Nanobody variants against CutA

The target is the bacterial divalent-cation tolerance protein CutA: MSNNTDQLVEEGVLLVLVTCPMDQSEGIASSLLESKLAVCINIIPRVKSFYRWQGKVQQDNESLMLIKCSSDNYRALEESILDMHPYELPEIITVSVSGGLSDYLNWVLHPDKNKSE

The starting nanobody, numbered sequentially rather than by an antibody scheme: QVQLQESGGGLVQPGGSLRLSCAASGFTFRDYQMSWVRQAPGEGREWVSYISRKLGLYYYARSVKGRFTIARDNVKNTLYLLMDSLKSDDTAVYYCAREIKAEIHPEPSYHWGQGTQVTVSS

Folding the sequences together gives this model.
């Protein structure tokens, strides 16, 4: 028998947050959707990023991508982002989606299902 | 020394086809994302297509999707752009570009080829 707590940690929806140069966001988003690794991607342009790098505080304008995917797809998603992303150390972080409209979350998990029953 | 040399441009009638090549040397070609960028007279640069380094993921501008095909040959260190169903709006100088990744947040930089002229004349 597997661990009883395995039932509490199941396939779920992840919200993946990725920043990138504004000129790159649409291409990355299109590629991820074409490869079916992500289901829905929102792009917030003109996000101001403040960060410390090489001893200095710097700032840039970037895009923030809000990527919805199943947890099962995450590793392949991350690899695809790393392959396309113009940064050697891109910001890629995840948040587990704890709830939401059930039909929407089900669509994220099973996007190929026929919605007209 | 990084070198990118485009070839295959020329004069073609509307509806015709061309195949552009970009011979790369001076770097490990397979480690870089490569792009085709075009510039029509008096216009800014337009990213036409690019292809990722390891997985071969690609992007096409909406204006060329379905008509152009990007490909790379990591054995011959050559980038290709197959252009079908050419239109007068495709007239431009086409550049091969190598992406140089930024370490964290600065915008990436590019090494550019010399360009090859594509003219689609009526």
């Amino acid at each position: 028998m597997s661990n009883n707590t395995d039932q509490l940690v199941e396939e779920g929806v992840l919200l993946v947050l990725v920043t990138c140069p504004m000129d790159q966001s649409e291409g990355i988003a299109s590629s991820l959707l074409e490869s079916k690794l992500a289901v829905c991607i929102n792009i917030i342009p003109r996000v101001k990023s403040f960060y410390r790098w090489q001893g200095k505080v710097q700032q840039d304008n970037e895009s923030l991508m809000l990527i919805k995917c199943s947890s099962d797809n995450y590793r392949a998603l991350e690899e695809s982002i790393l392959d396309m992303h113009p940064y050697e150390l891109p910001e890629i972080i995840t948040v587990s989606v704890s709830g939401g409209l059930s039909d929407y979350l089900n669509w994220v998990l099973h996007p190929d299902k026929n919605k007209s029953e | 020394q990084v070198q990118l040399q485009e070839s295959g441009g020329g004069l073609v009638q509307p509806g015709g086809s061309l195949r552009l090549s970009c011979a790369a040397s001076g770097f490990t070609f397979r480690d870089y994302q490569m792009s085709w960028v075009r510039q029509a007279p008096g216009e800014g640069r337009e990213w036409v297509s690019y292809i990722s380094r390891k997985l071969g993921l690609y992007y096409y501008a909406r204006s060329v999707k379905g008509r152009f095909t990007i490909a790379r040959d990591n054995v011959k260190n050559t980038l290709y752009l197959l252009m079908d169903s050419l239109k007068s709006d495709d007239t431009a100088v086409y550049y091969c570009a190598r992406e140089i990744k930024a370490e964290i947040h600065p915008e990436p930089s590019y090494h550019w080829g010399q360009g090859t002229q594509v003219t689609v004349s009526s």

Every structure and outcome here is a computed prediction, and none has been measured in the laboratory.

Q: What does G56K+L57I, in the nanobody's CDR2, do to the starting design?

A: It is predicted to be harmful. Binder Gly56 only grazes target Asp83, while Leu57 rests against target Ser80 and Met84. The mutant cannot be placed reliably on CutA, so neither edit can be singled out. The start remains the working design.

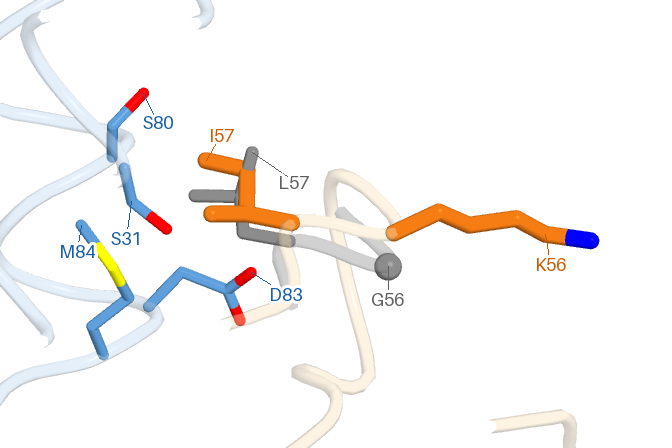
G56K+L57I near target Ser80, Asp83 and Met84, with old side chains gray, new ones orange and target residues blue. These views use one predicted model apiece and draw its polar contacts as dashes; the text counts only contacts that most of the models share.

Q: How does L57F+A102V, spanning CDR2 and CDR3, fare?

A: It scores below the working design and is dropped. Binder Ala102 ordinarily pairs its backbone with those of target Pro86 and Glu88. Both edits add bulk, but without a dependable pose, crowding is only a guess.

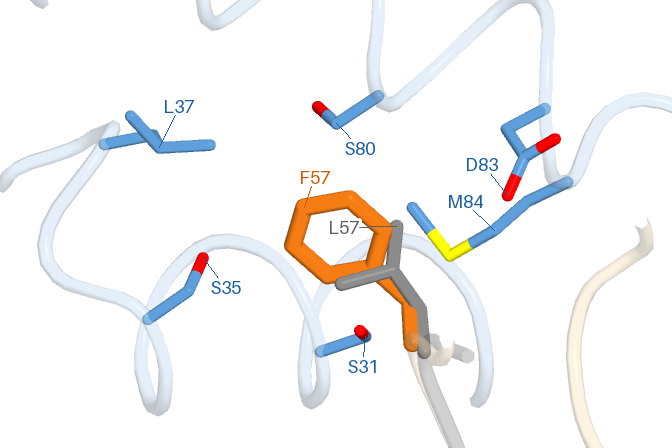
L57F beside target Ser31, Ser80 and Met84.

Q: What about P106G in CDR3?

A: The modelled interface improves, and Gly106 is kept. The proline only brushes target Tyr51, Asp60 and Tyr87. Glycine makes a backbone hydrogen bond to Tyr87, while binder His105 loses its own. A more flexible loop may settle more comfortably here.

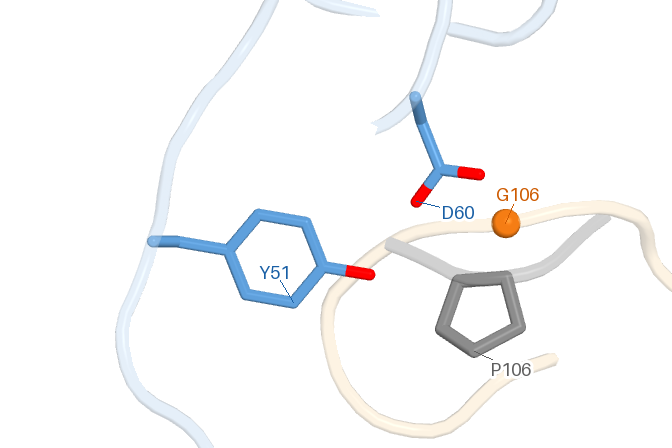
P106G beside target Tyr51 and Asp60.

Q: And H105K, next door?

A: It is computed to be favorable and joins the working design. Histidine lies against target Tyr51 and Glu62, hydrogen bonding to the latter. Lysine forms salt bridges with target Glu62 and Glu91, hydrogen bonds to Thr19 and adds contact with Ser49 and Tyr87, although binder Ala102 and Gly106 let go of Tyr87. A flexible, positive side chain seems to fit this acidic pocket better than the ring does.

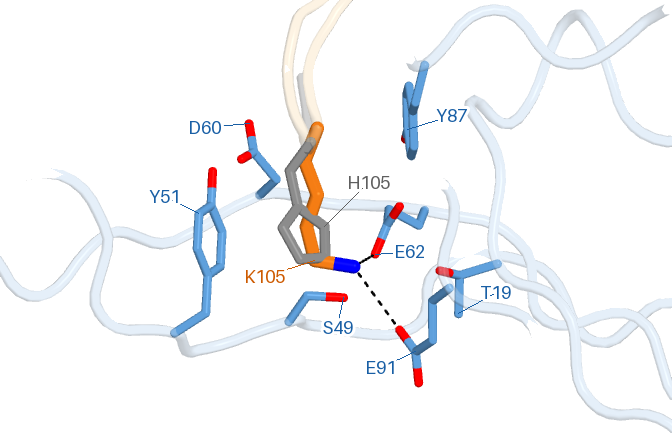
H105K among target Thr19, Tyr51, Glu62 and Glu91.

Q: What follows from R53N+K101W, in CDR2 and CDR3?

A: The modelled interface deteriorates sharply, and both edits are discarded. Beforehand, binder Arg53 forms a salt bridge with target Asp83, and binder Lys101 hydrogen bonds to the backbone of target His85 while lying along Pro86, Tyr87 and Glu88. The mutant has no trustworthy pose, leaving the cause unresolved.

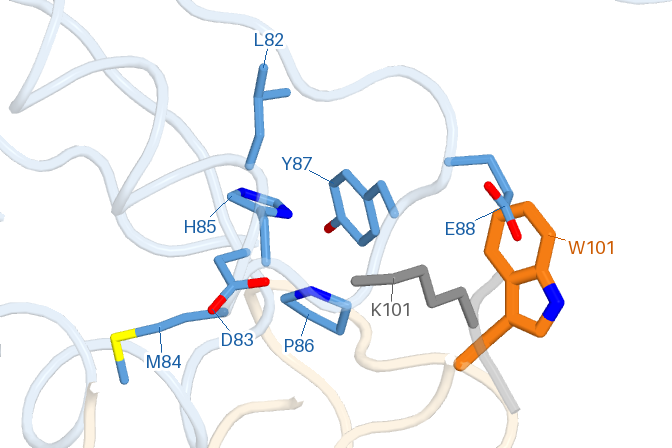
K101W, overlaid on the earlier design's pose, near target His85, Pro86 and Glu88.

Q: How does K101Y compare?

A: It is predicted to be harmless but no better, so Lys101 stays. Of the lysine's partners, tyrosine retains only target Pro86. Binder Arg53 trades its salt bridge for a hydrogen bond to the backbone of target Leu82, and binder Ala102 and Pro108 pick up target Tyr87 and Pro21, respectively. These shifts may offset the losses.

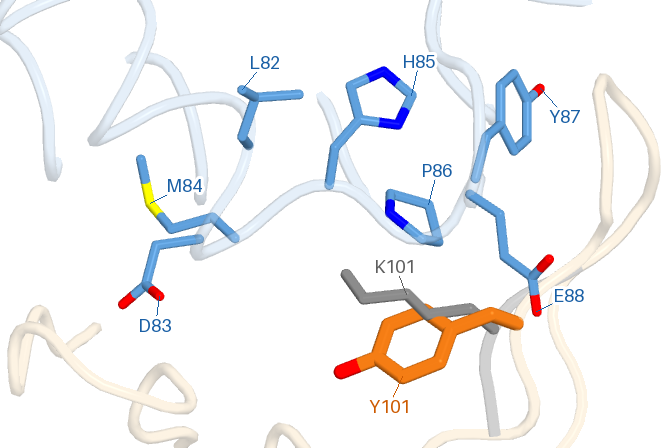
K101Y beside target Leu82 through Glu88.

Q: What happens with L57I+I104N?

A: This mutant scores far below the working design and is set aside. Binder residue 57 still meets target Ser80 and Met84, and residue 104 in CDR3 still meets target Trp53. Elsewhere, binder Arg53 loses its salt bridge and Glu103 its backbone bond to target Glu88. Altered branching at 57 or a polar amide against tryptophan could each be costly.

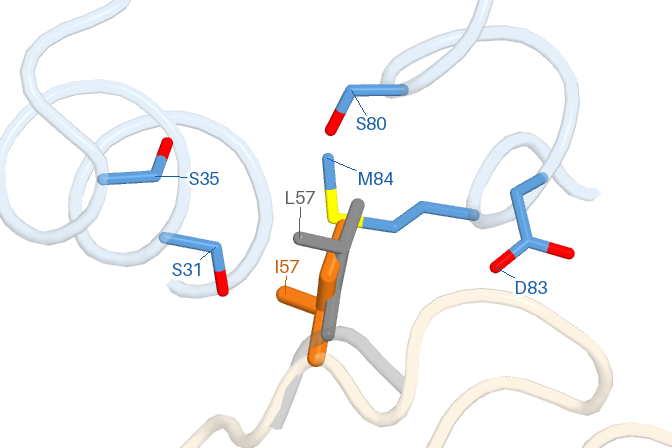
L57I near target Ser31, Ser80 and Met84.

Q: What does L57F do by itself?

A: It is computed to be strongly unfavorable, so Leu57 stays. Phenylalanine touches target Ser80 and Met84 just as leucine does, so the contacts do not explain the drop. The ring may be the wrong shape for this helical surface.

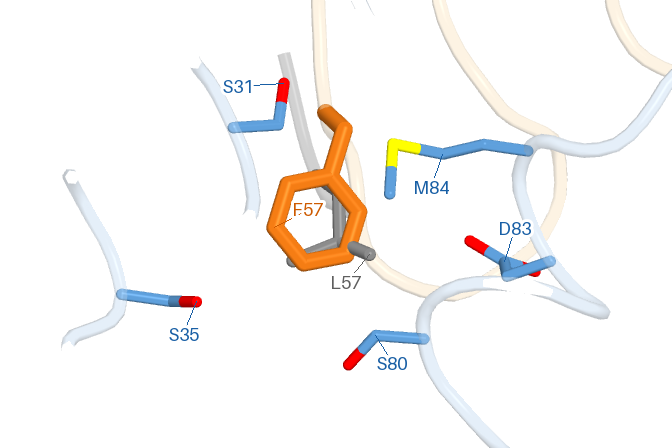
L57F near target Ser35, Ser80 and Met84.

Q: And a phenylalanine in CDR3, I104F?

A: It scores level with the working design and is not adopted. Isoleucine contacts target Trp53, whereas the ring also reaches Tyr51 and Leu89, and binder Lys105 slips off target Ser49. This hydrophobic patch evidently has room, but broader contact brings no clear gain.

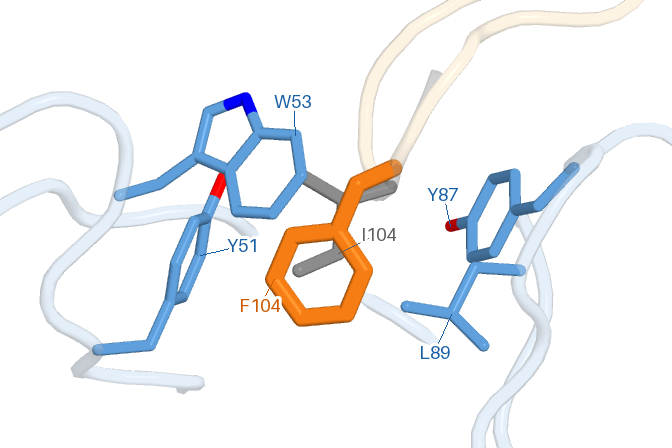
I104F among target Tyr51, Trp53 and Leu89.

Q: What comes of K105G?

A: It is predicted to be harmless, though the working design keeps lysine. The salt bridges to target Glu62 and Glu91 vanish, and glycine hardly reaches CutA. Neighbors may compensate: binder Ala102 meets target Tyr87, Glu103 hydrogen bonds to target Trp53, and Ile104 meets target Tyr51. The gain from H105K may therefore owe something to removing histidine.

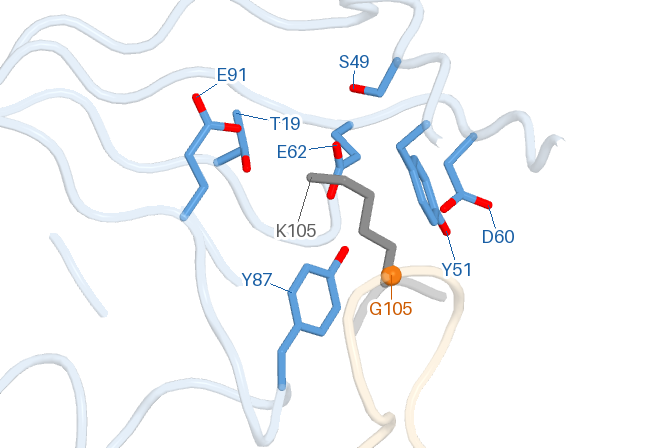
K105G near target Tyr51, Glu62 and Glu91.

Q: How does P108W, farther along CDR3, turn out?

A: It is computed to be unfavorable, and proline stays. Proline sits against target Pro86, while tryptophan also covers Pro21, Asp23 and Gln24. However, binder Lys101 loses target Tyr87 and Lys105 loses target Ser49, suggesting that the large ring shifts the rest of the loop.

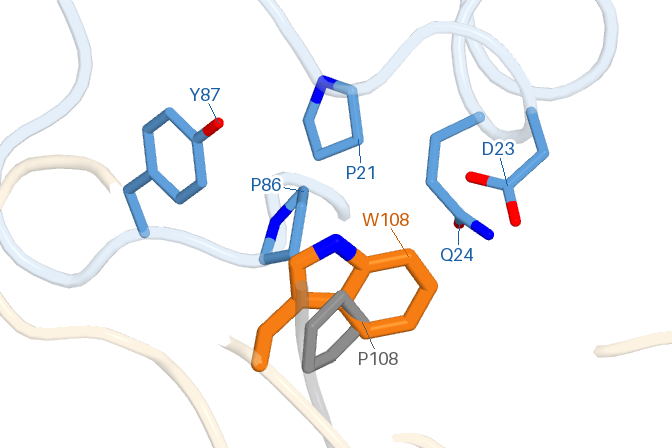
P108W beside target Pro21, Asp23, Gln24 and Pro86.

Q: Where does K105L land?

A: It scores far below the working design and is rejected. Lysine's salt bridges and hydrogen bond are impossible for leucine, and no reliable pose emerges. Since glycine is tolerated, lost charge alone cannot be the reason. More likely, a greasy, branched side chain sits badly among the target's polar and acidic groups.

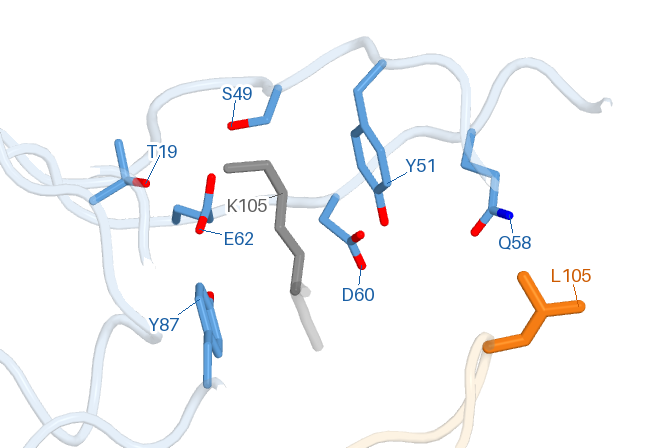
K105L, overlaid on the earlier design's pose, near target Thr19, Asp60 and Glu62.

Q: What is the effect of Q33N+E99M, in CDR1 and CDR3?

A: The pair is predicted to be helpful and is carried forward. Binder Gln33 only skims target Asp83 and Met84, whereas asparagine hydrogen bonds to the Asp83 backbone. Methionine keeps glutamate's contact with target Pro86, plausibly as a better nonpolar partner. Binder Tyr50 and Lys101 gain hydrogen bonds to the backbones of target Met84 and Leu82, respectively, while binder Arg53 loses its salt bridge. The credit cannot be divided between the edits.

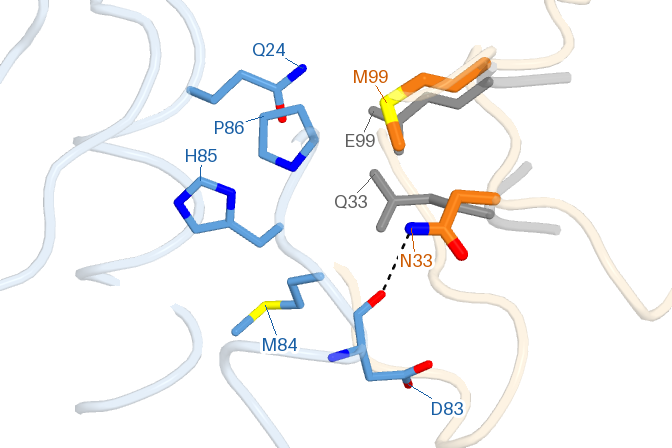
Q33N+E99M near target Asp83, Met84 and Pro86.

Q: What about Y110L, toward the end of CDR3?

A: The modelled interface deteriorates, so tyrosine remains. It hydrogen bonds to target Gln24, while leucine makes no lasting contact, probably because it lacks both the reach and the hydroxyl.

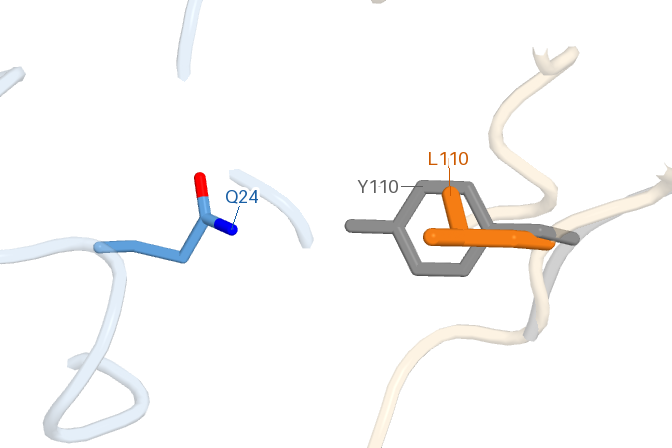
Y110L beside target Gln24.

Q: How does K101R do?

A: The modelled interface holds steady, and lysine is retained. Arginine still lies along target Pro86, Tyr87 and Glu88 but gives up the hydrogen bonds to the Leu82 and His85 backbones. As with tyrosine, hydrogen bonding from this position appears dispensable.

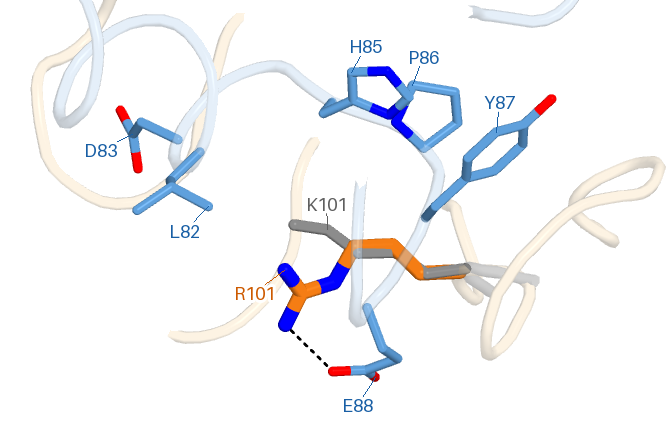
K101R near target Leu82, His85, Pro86 and Glu88.

Q: What results from E103T+I104F?

A: It scores above the working design and replaces it. Threonine preserves glutamate's contact with target Trp53 and its backbone bonds to Glu88 and Leu89. Phenylalanine again spreads from target Trp53 to Tyr51 and Leu89, while binder Ala102 and Lys105 shed some packing. I104F alone is neutral in an earlier background, so removing a negative charge near target Glu88 may matter, but E103T is not tested separately.

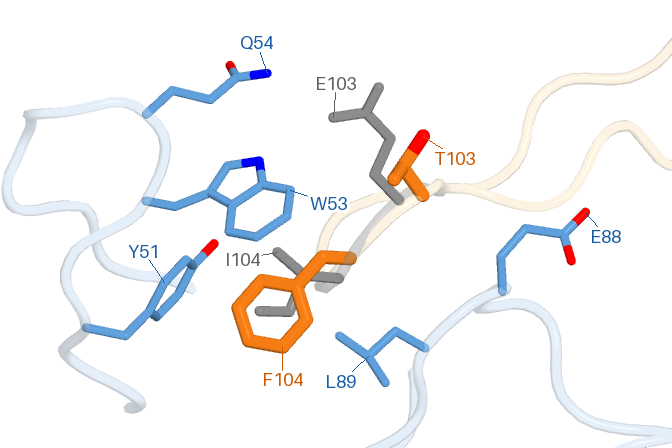
E103T+I104F among target Tyr51, Trp53, Glu88 and Leu89.

Q: What does L57I do on its own?

A: It is predicted to be very harmful, and leucine stays. Both isomers touch target Ser80 and Met84, so the contacts offer no explanation. Branching close to the backbone may strain CDR2, and this edit could account for much of the loss in the paired mutants containing it.

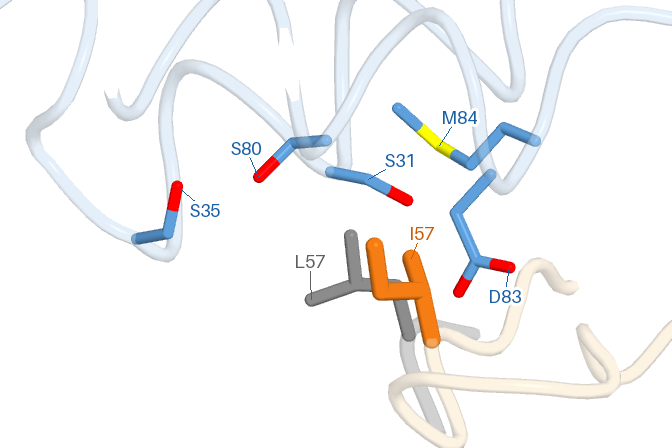
L57I beside target Ser80, Asp83 and Met84.

The best design overall carries Q33N+E99M+E103T+I104F+H105K+P106G and scores far above the start, with a confidently predicted interface: QVQLQESGGGLVQPGGSLRLSCAASGFTFRDYNMSWVRQAPGEGREWVSYISRKLGLYYYARSVKGRFTIARDNVKNTLYLLMDSLKSDDTAVYYCARMIKATFKGEPSYHWGQGTQVTVSS

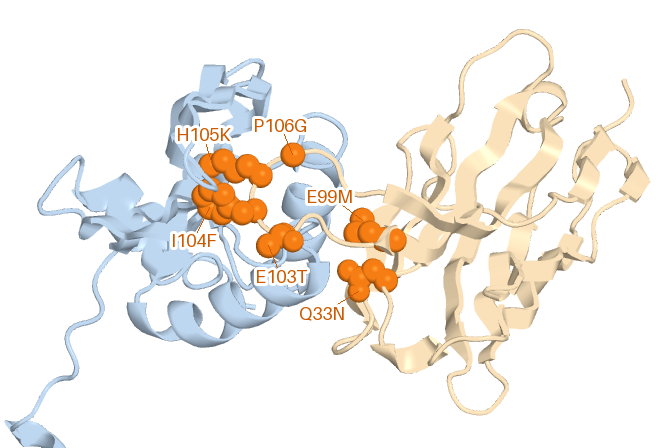
The final complex, with CutA pale blue, the nanobody pale orange and side chains that differ from the start as orange spheres.

The predictions favor a binder whose CDR2 sits against CutA's helices, with Ser52 and the backbones of Lys54 and Leu55 hydrogen bonding to target Asp83, and leucine at 57 against target Ser80 and Met84. In CDR3, they favor backbone pairing from residues 102 and 103 to target Pro86, Glu88 and Leu89, glycine at 106, and tyrosine at 110 reaching target Gln24. Binder Asn33 with Met99 is favored as a pair, as is Thr103 with a hydrophobic Phe104 on target Trp53. Binder position 105 accepts lysine or glycine, and 101 accepts lysine, arginine or tyrosine.

The predictions disfavor isoleucine or phenylalanine at binder position 57, leucine at 105 or 110, tryptophan at 108, and the combination R53N+K101W. Across this surface, a fitting shape and polarity appear to matter more than added contact.